# Minibinder swaps against a clan AA aspartic protease

The target was a clan AA aspartic protease from Planctomycetales.

Target sequence: MNGIVDDSRRALVDLRVGRTESEQPSTITVWVDTAFDGFLVFPRTMIEDLGLDQEALAEAILADGRHVTLESYGCHVEWFGKTVAAQVIANEGQLPLLGTELLAEHRLVVDYAARTVALD

Starting binder sequence: GILILTLKVKLKSIDEVARLVKEKFIELGGSPDNIEILDADEENRILTVEFRDVEVSRMFPLMNIAQAPAN

Co-folded model of the target and the binder:
Amino acid sequence: MNGIVDDSRRALVDLRVGRTESEQPSTITVWVDTAFDGFLVFPRTMIEDLGLDQEALAEAILADGRHVTLESYGCHVEWFGKTVAAQVIANEGQLPLLGTELLAEHRLVVDYAARTVALD
Amino acid sequence: GILILTLKVKLKSIDEVARLVKEKFIELGGSPDNIEILDADEENRILTVEFRDVEVSRMFPLMNIAQAPAN
Repeated sequence: MNGIVDDSRRALVDLRVGRTESEQPSTITVWVDTAFDGFLVFPRTMIEDLGLDQEALAEAILADGRHVTLESYGCHVEWFGKTVAAQVIANEGQLPLLGTELLAEHRLVVDYAARTVALD
Repeated sequence: GILILTLKVKLKSIDEVARLVKEKFIELGGSPDNIEILDADEENRILTVEFRDVEVSRMFPLMNIAQAPAN
């Protein structure tokens, strides 16, 4: 698959994402984040618009005593000729993120000079 | 840090998911002494697990178990 580097130097690719394997997927532009070791992160509004079902809840107490709550949802992604189940973490960011759980078996090439992204 | 993870268990048995989550935690460098099953609700297919002495970087791999019925 191919994508672009935008004016803010974000490596972007388009994913086709649906609630189930049988539903018509929506095209979602995602920011490739090699520092994120999960599948996907979507803004809550996008999770609601896609109608995704919650699958897990993580509650953590950090070393400084802060409480963090993470909710995960299920989706399906068209991925290199297959439809795969993926986990979506909800956040309050504006751009969806693509993490290393989906990237792991692929070669990612980001060419900032040419403004191109290739994932194969 | 302390992580409490509540999972919907879809295809596998609760015992199998509990085993997979424990194995993943140990794979990530966690101690077996720092895992506790807080609740296993067979009727609603919900598993609740506490992990102690956990770094934030380990939260996502542990949460991913809920989605990987065929791993």

All structures and binding outcomes here were predicted by computation, and none was measured.

## L3N+Q67Y

The binder's Leu3, in its first strand, rested on target Ala58 and Ala60. Its Gln67, in the second helix, hydrogen-bonded to the backbone of target Ala86 and Gln87. Versus the parent, here the starting design, this mutant was predicted to bind worse. It could not be placed reliably on the target, and neither swap could be singled out.

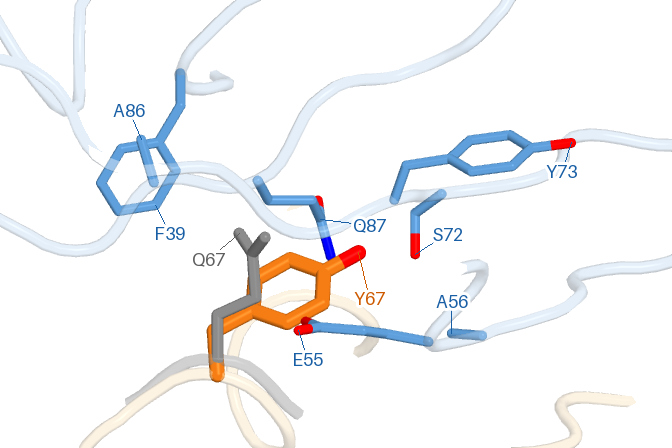
Q67Y overlaid on the parent's pose near target Ala86 and Gln87, with the old side chain gray, the new one orange and target residues blue. Here and below, any dashes link polar atoms that lie close in one sampled model; a bond that most other predictions lack is treated as absent in the text.

## I2L+P69A

Binder Ile2 shared a backbone hydrogen bond with target Ile61, while binder Pro69 had no lasting contact. The mutant's predicted association was strongly favored over the parent's, and it became the new parent. Leu2 kept the bond and also packed against target Ile61. That packing may have helped, or removing proline may have steadied the helix.

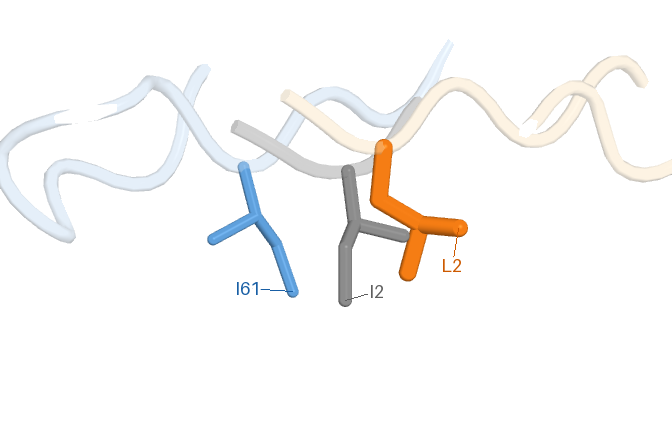
I2L beside target Ile61.

## L3V

In the new parent, binder Leu3 only grazed target Ala58, Glu59 and Ala60. The swap was roughly neutral for predicted affinity. Val3 settled against target Ala60, suggesting that a smaller side chain well suited to strands was sufficient here.

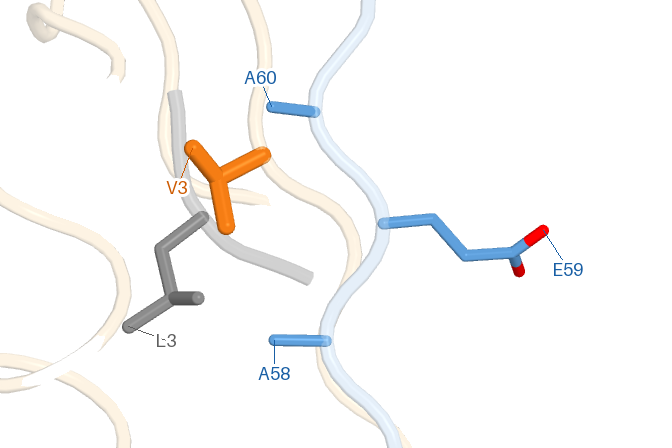
L3V with target Ala58, Glu59 and Ala60.

## A68S

Binder Ala68 just reached target Gln87. Set against the parent, the mutant was modelled as an about equivalent binder. Ser68 made the same marginal contact, so its hydroxyl probably had little to engage.

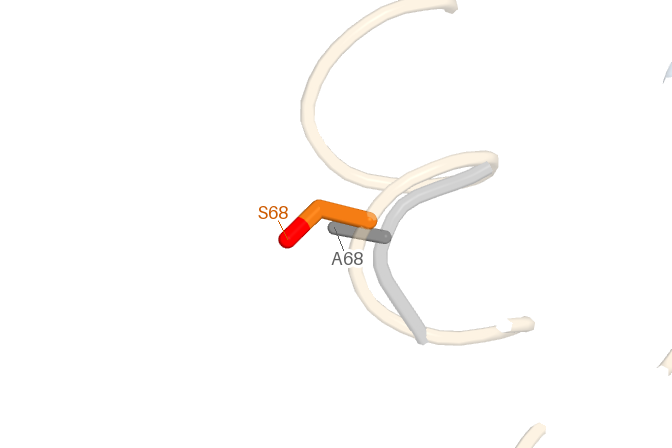
A68S, with no target residue near enough to draw.

## L5F+N71A

Binder Leu5 lay against target Ala58, and binder Asn71 brushed target Glu55. Versus the parent, the pair was predicted to bind worse. Phe5 stayed on target Ala58, while Ala71 had no persistent partner. The ring may have been too bulky, but neither swap was isolated.

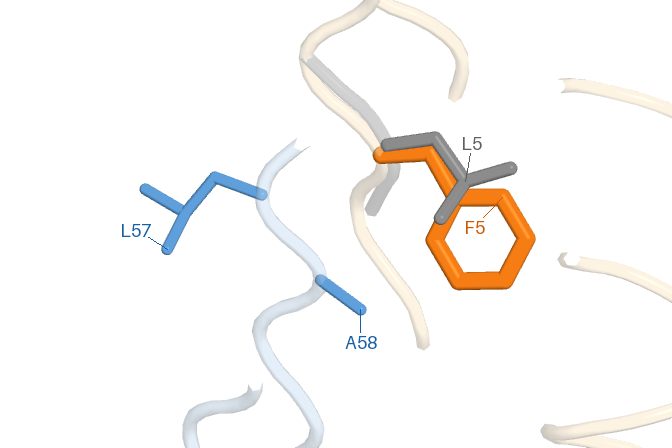
L5F with target Leu57 and Ala58.

## L2F+F60W

Binder Leu2 bonded to and packed against target Ile61, and binder Phe60 sat among target Phe36, Asp37, Leu70 and Ile89. Association was computed to be strongly disfavored relative to the parent. Both replacements kept the same partners, so the contacts did not explain the drop. One or both larger side chains may have fitted awkwardly.

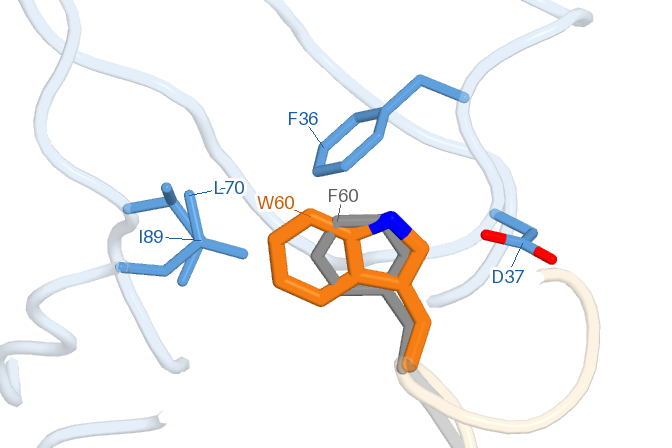
F60W with target Phe36, Asp37, Leu70 and Ile89.

## Q67A

In this parent, binder Gln67 hydrogen-bonded to target Glu55 and Ser72 and leaned on Glu55, Ala56 and Gln87. The swap sharply reduced predicted affinity. Ala67 touched only target Gln87, and binder Phe60 lost contact with target Asp37. A methyl group has neither glutamine's reach nor its hydrogen bonding, which likely accounted for the loss.

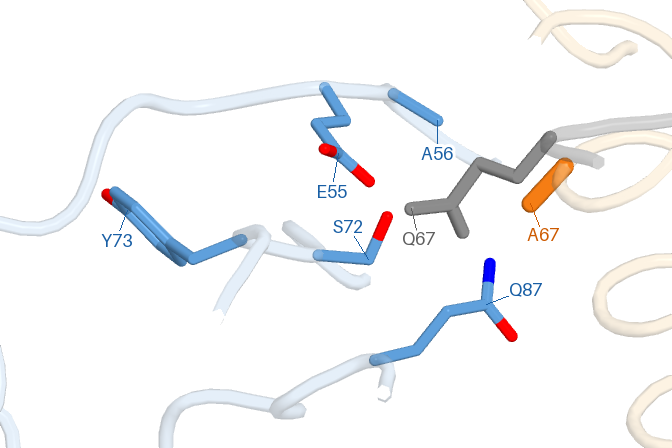
Q67A with target Glu55, Ala56, Ser72 and Gln87.

## L7S

Binder Leu7, in the first strand, made only glancing contact with target Glu55 and Ala56. The mutant was modelled as a far weaker binder than the parent. Ser7 grazed the same residues, so direct contact offered no explanation. Leucine may instead have supported the binder's own hydrophobic core, which a small polar residue would do poorly.

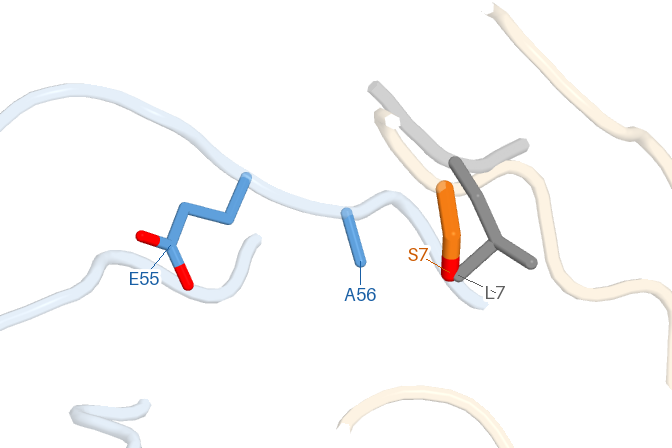
L7S near target Glu55 and Ala56.

## Q67D

This swap replaced binder Gln67, the hydrogen-bond partner of target Glu55 and Ser72. Versus the parent, the mutant was expected to bind much worse. Asp67 lost both bonds and scarcely reached target Gln87. Aspartate was probably too short, and its negative charge may have been repelled by target Glu55.

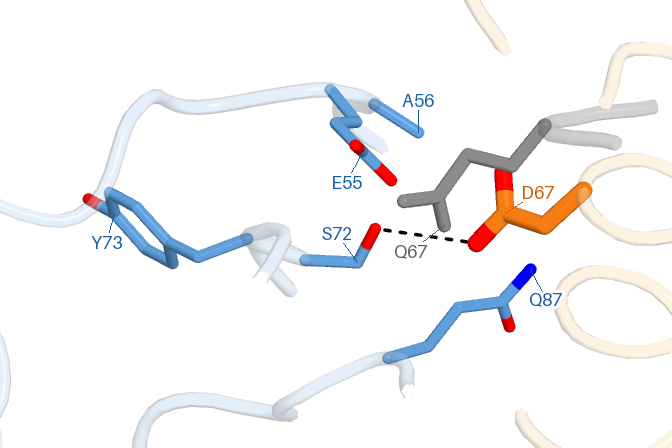
Q67D with target Glu55, Ser72 and Gln87.

## N64Y

Binder Asn64, in the second helix, touched target Phe39 and Glu101 and hydrogen-bonded to the latter. Predicted association was about on par with the parent's. Tyr64 kept only target Phe39, while binder Gln67 gained a hydrogen bond to target Gln87. The bond to Glu101 thus appeared dispensable, or its loss was offset.

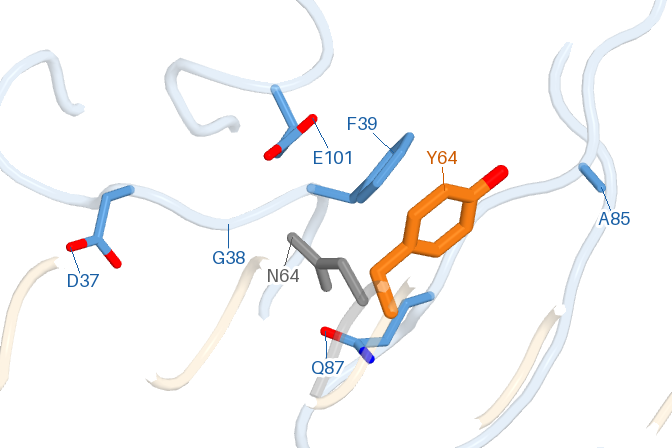
N64Y with target Phe39, Gln87 and Glu101.

## L5F+T6S

Binder Leu5 rested on target Ala58, and binder Thr6 paired through its backbone with target Leu57. Together the swaps greatly reduced computed affinity. Both contacts survived, but binder Gln67 let go of target Glu55. A bulkier ring, serine's weaker preference for strands, or both may have shifted the binder.

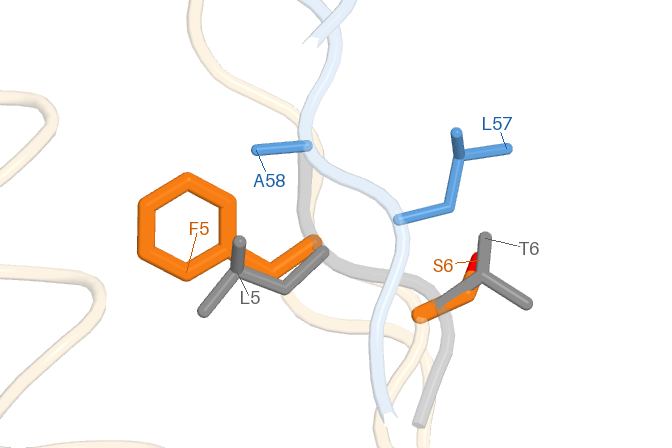
L5F and T6S with target Leu57 and Ala58.

## L5F+Q67L

Binder Leu5 contacted target Ala58, while binder Gln67 bridged target Glu55 and Ser72. Set against the parent, the mutant was predicted to be a far weaker binder. No dependable binding geometry emerged. Leucine cannot form the amide's hydrogen bonds, a plausible cost, although both earlier mutants carrying L5F had also fallen behind.

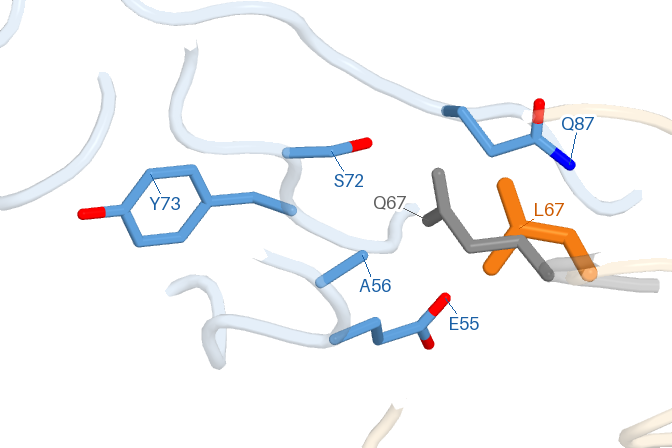
Q67L overlaid on the parent's pose near target Glu55, Ser72 and Gln87.

## L2I+N64Y

Binder Leu2 lay against target Ile61, and binder Asn64 contacted target Phe39 and Glu101. The mutant was predicted to bind about as well as the parent. Ile2 retained only the backbone bond, and Tyr64 covered target Gly38, Phe39 and Gln87. This hinted that side-chain packing at binder position 2 mattered little.

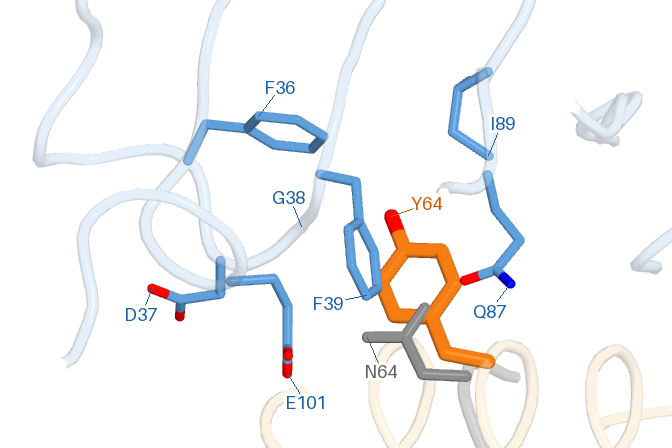
N64Y with target Gly38, Phe39, Gln87 and Glu101.

## L3F+F60M

Binder Leu3 skimmed target Ala58 through Ala60, and binder Phe60 engaged target Phe36, Asp37, Leu70 and Ile89. Modelled association was disfavored relative to the parent. Phe3 rested on target Ala58, Met60 traded target Leu70 for Gly38, and binder Gln67 lost target Glu55. Flexible methionine may have covered the largely hydrophobic patch less well, though Phe3 could also have been responsible.

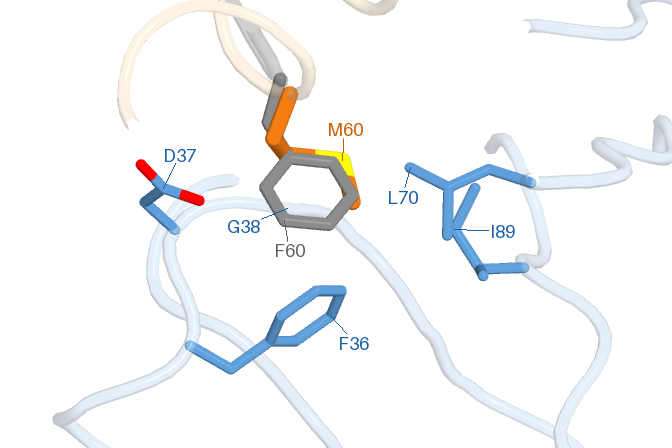
F60M with target Phe36, Asp37, Gly38, Leu70 and Ile89.

## F60Y+Q67K

Binder Phe60 occupied the patch around target Phe36, and binder Gln67 bonded to target Glu55 and Ser72. These swaps reduced predicted affinity by a wide margin. Lys67 formed a salt bridge with target Glu55 and still bonded to Ser72, while Tyr60 lost target Asp37. Burying a hydroxyl or a charge may have cost more than the salt bridge returned.

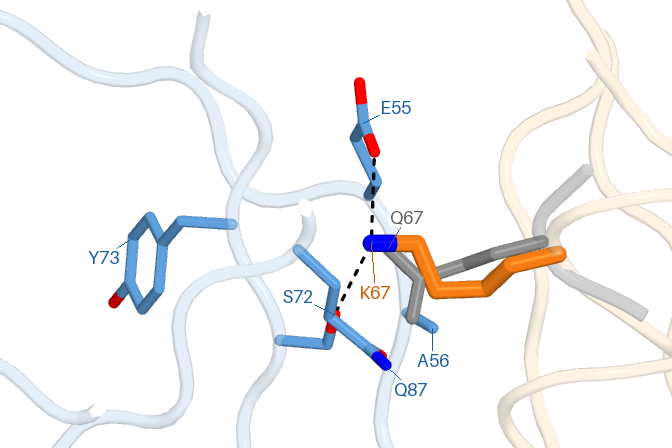
Q67K with target Glu55, Ala56, Ser72 and Gln87.

## K10R+M59F

Binder Lys10, in a loop, formed a salt bridge with target Glu55, and binder Met59 lay on target Ala60 and Leu62. The mutant was computed to be a roughly equivalent binder to the parent. Arg10 hardly reached Glu55, while Phe59 kept both partners. The salt bridge may have contributed little, unless Phe59 compensated.

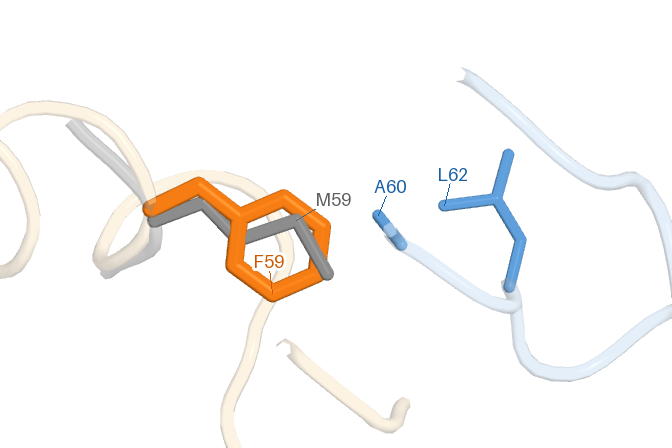
M59F with target Ala60 and Leu62.

## N64A

Binder Asn64 touched target Phe39 and hydrogen-bonded to target Glu101. Versus the parent, this mutant was predicted to bind better, and it was carried forward. Ala64 contacted only Phe39, and binder Phe60 gained target Gly38. Tyrosine had also shed the Glu101 bond without a benefit, so alanine's small size and strong preference for helices were the likelier advantages.

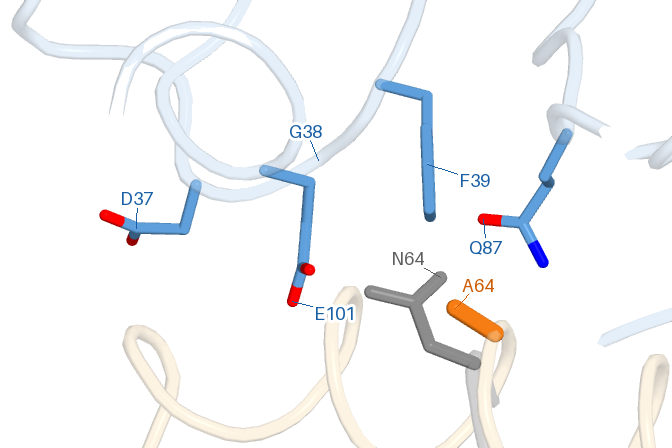
N64A with target Gly38, Phe39 and Glu101.

## L2I

Binder Leu2 met target Ile61 through both backbone and side chain. With isoleucine restored, predicted association was about on par with the parent's. Ile2 kept the backbone bond but lost the packing. By inference, the earlier gain from I2L+P69A owed more to removing proline, although P69A was never tested alone.

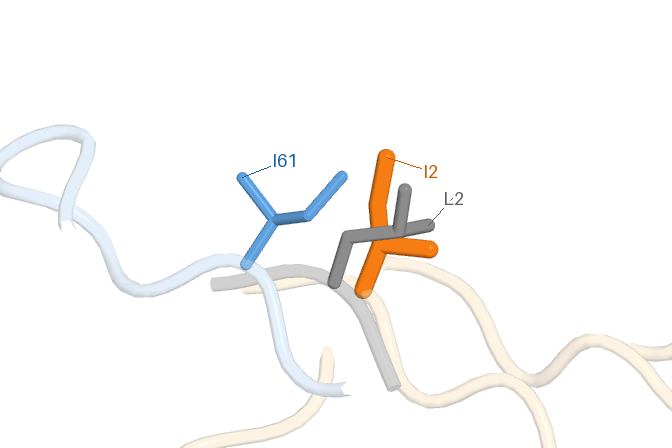
L2I beside target Ile61.

## L3M

Binder Leu3 lightly brushed target Ala58, Glu59 and Ala60. The swap steeply reduced predicted affinity. Met3 reached target Ala60 and Leu62, but binder Leu2 and Lys8 stopped packing against target Ile61 and Glu55, respectively. Unlike compact valine, the longer side chain may have nudged the strand out of position.

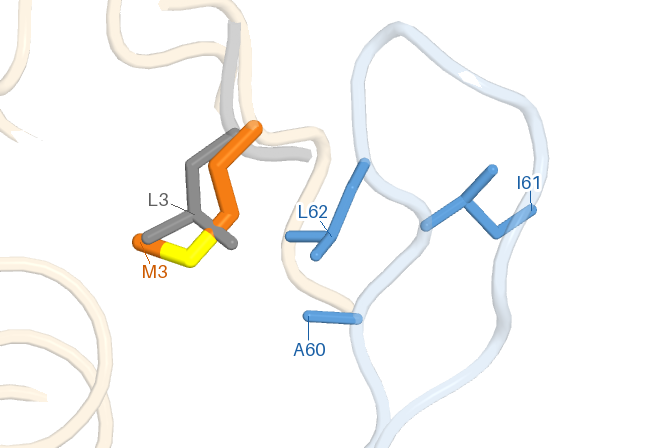
L3M near target Ala60, Ile61 and Leu62, with the parent overlaid on the mutant's pose.

## I2L+N64A+P69A

The best design carried these three swaps. It was predicted to bind far better than the starting design, with a confidently modelled interface.

Final binder sequence: GLLILTLKVKLKSIDEVARLVKEKFIELGGSPDNIEILDADEENRILTVEFRDVEVSRMFPLMAIAQAAAN

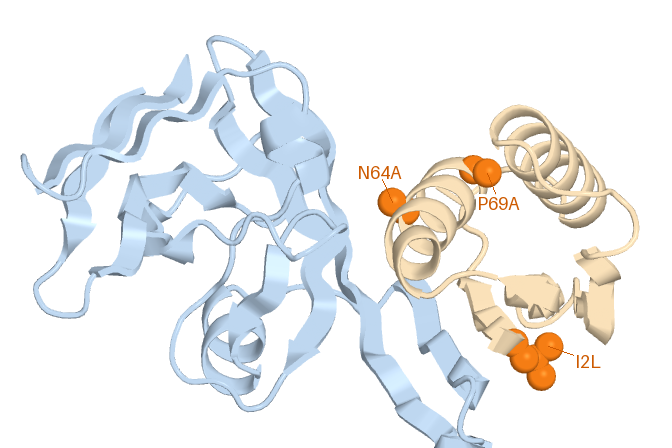
The final complex, with the target pale blue, the binder pale orange and the side chains from I2L+N64A+P69A as orange spheres.

The predictions favored a binder strand whose positions 2, 4, 6 and 8 paired by backbone with target Ile61, Glu59, Leu57 and Glu55. Aliphatic side chains suited this strand: leucine or isoleucine at 2, leucine or valine at 3, and leucine at 5 and 7.

On the binder's helix, they favored Phe60 against target Phe36, Leu70 and Ile89, a small Ala64 against target Phe39, and the long, neutral amide of Gln67 bonding to target Glu55, Ser72 and the Tyr73 backbone. Binder Met59 and Met63 added packing against target Ala60 and Ala58, and alanine probably served better than proline at binder position 69.

The predictions argued against methionine at binder position 3, serine at 7, and alanine or aspartate at 67. Mutants with Phe5, with Phe60 replaced, or with other residues at 67 also fared poorly, although those swaps were only tried in pairs.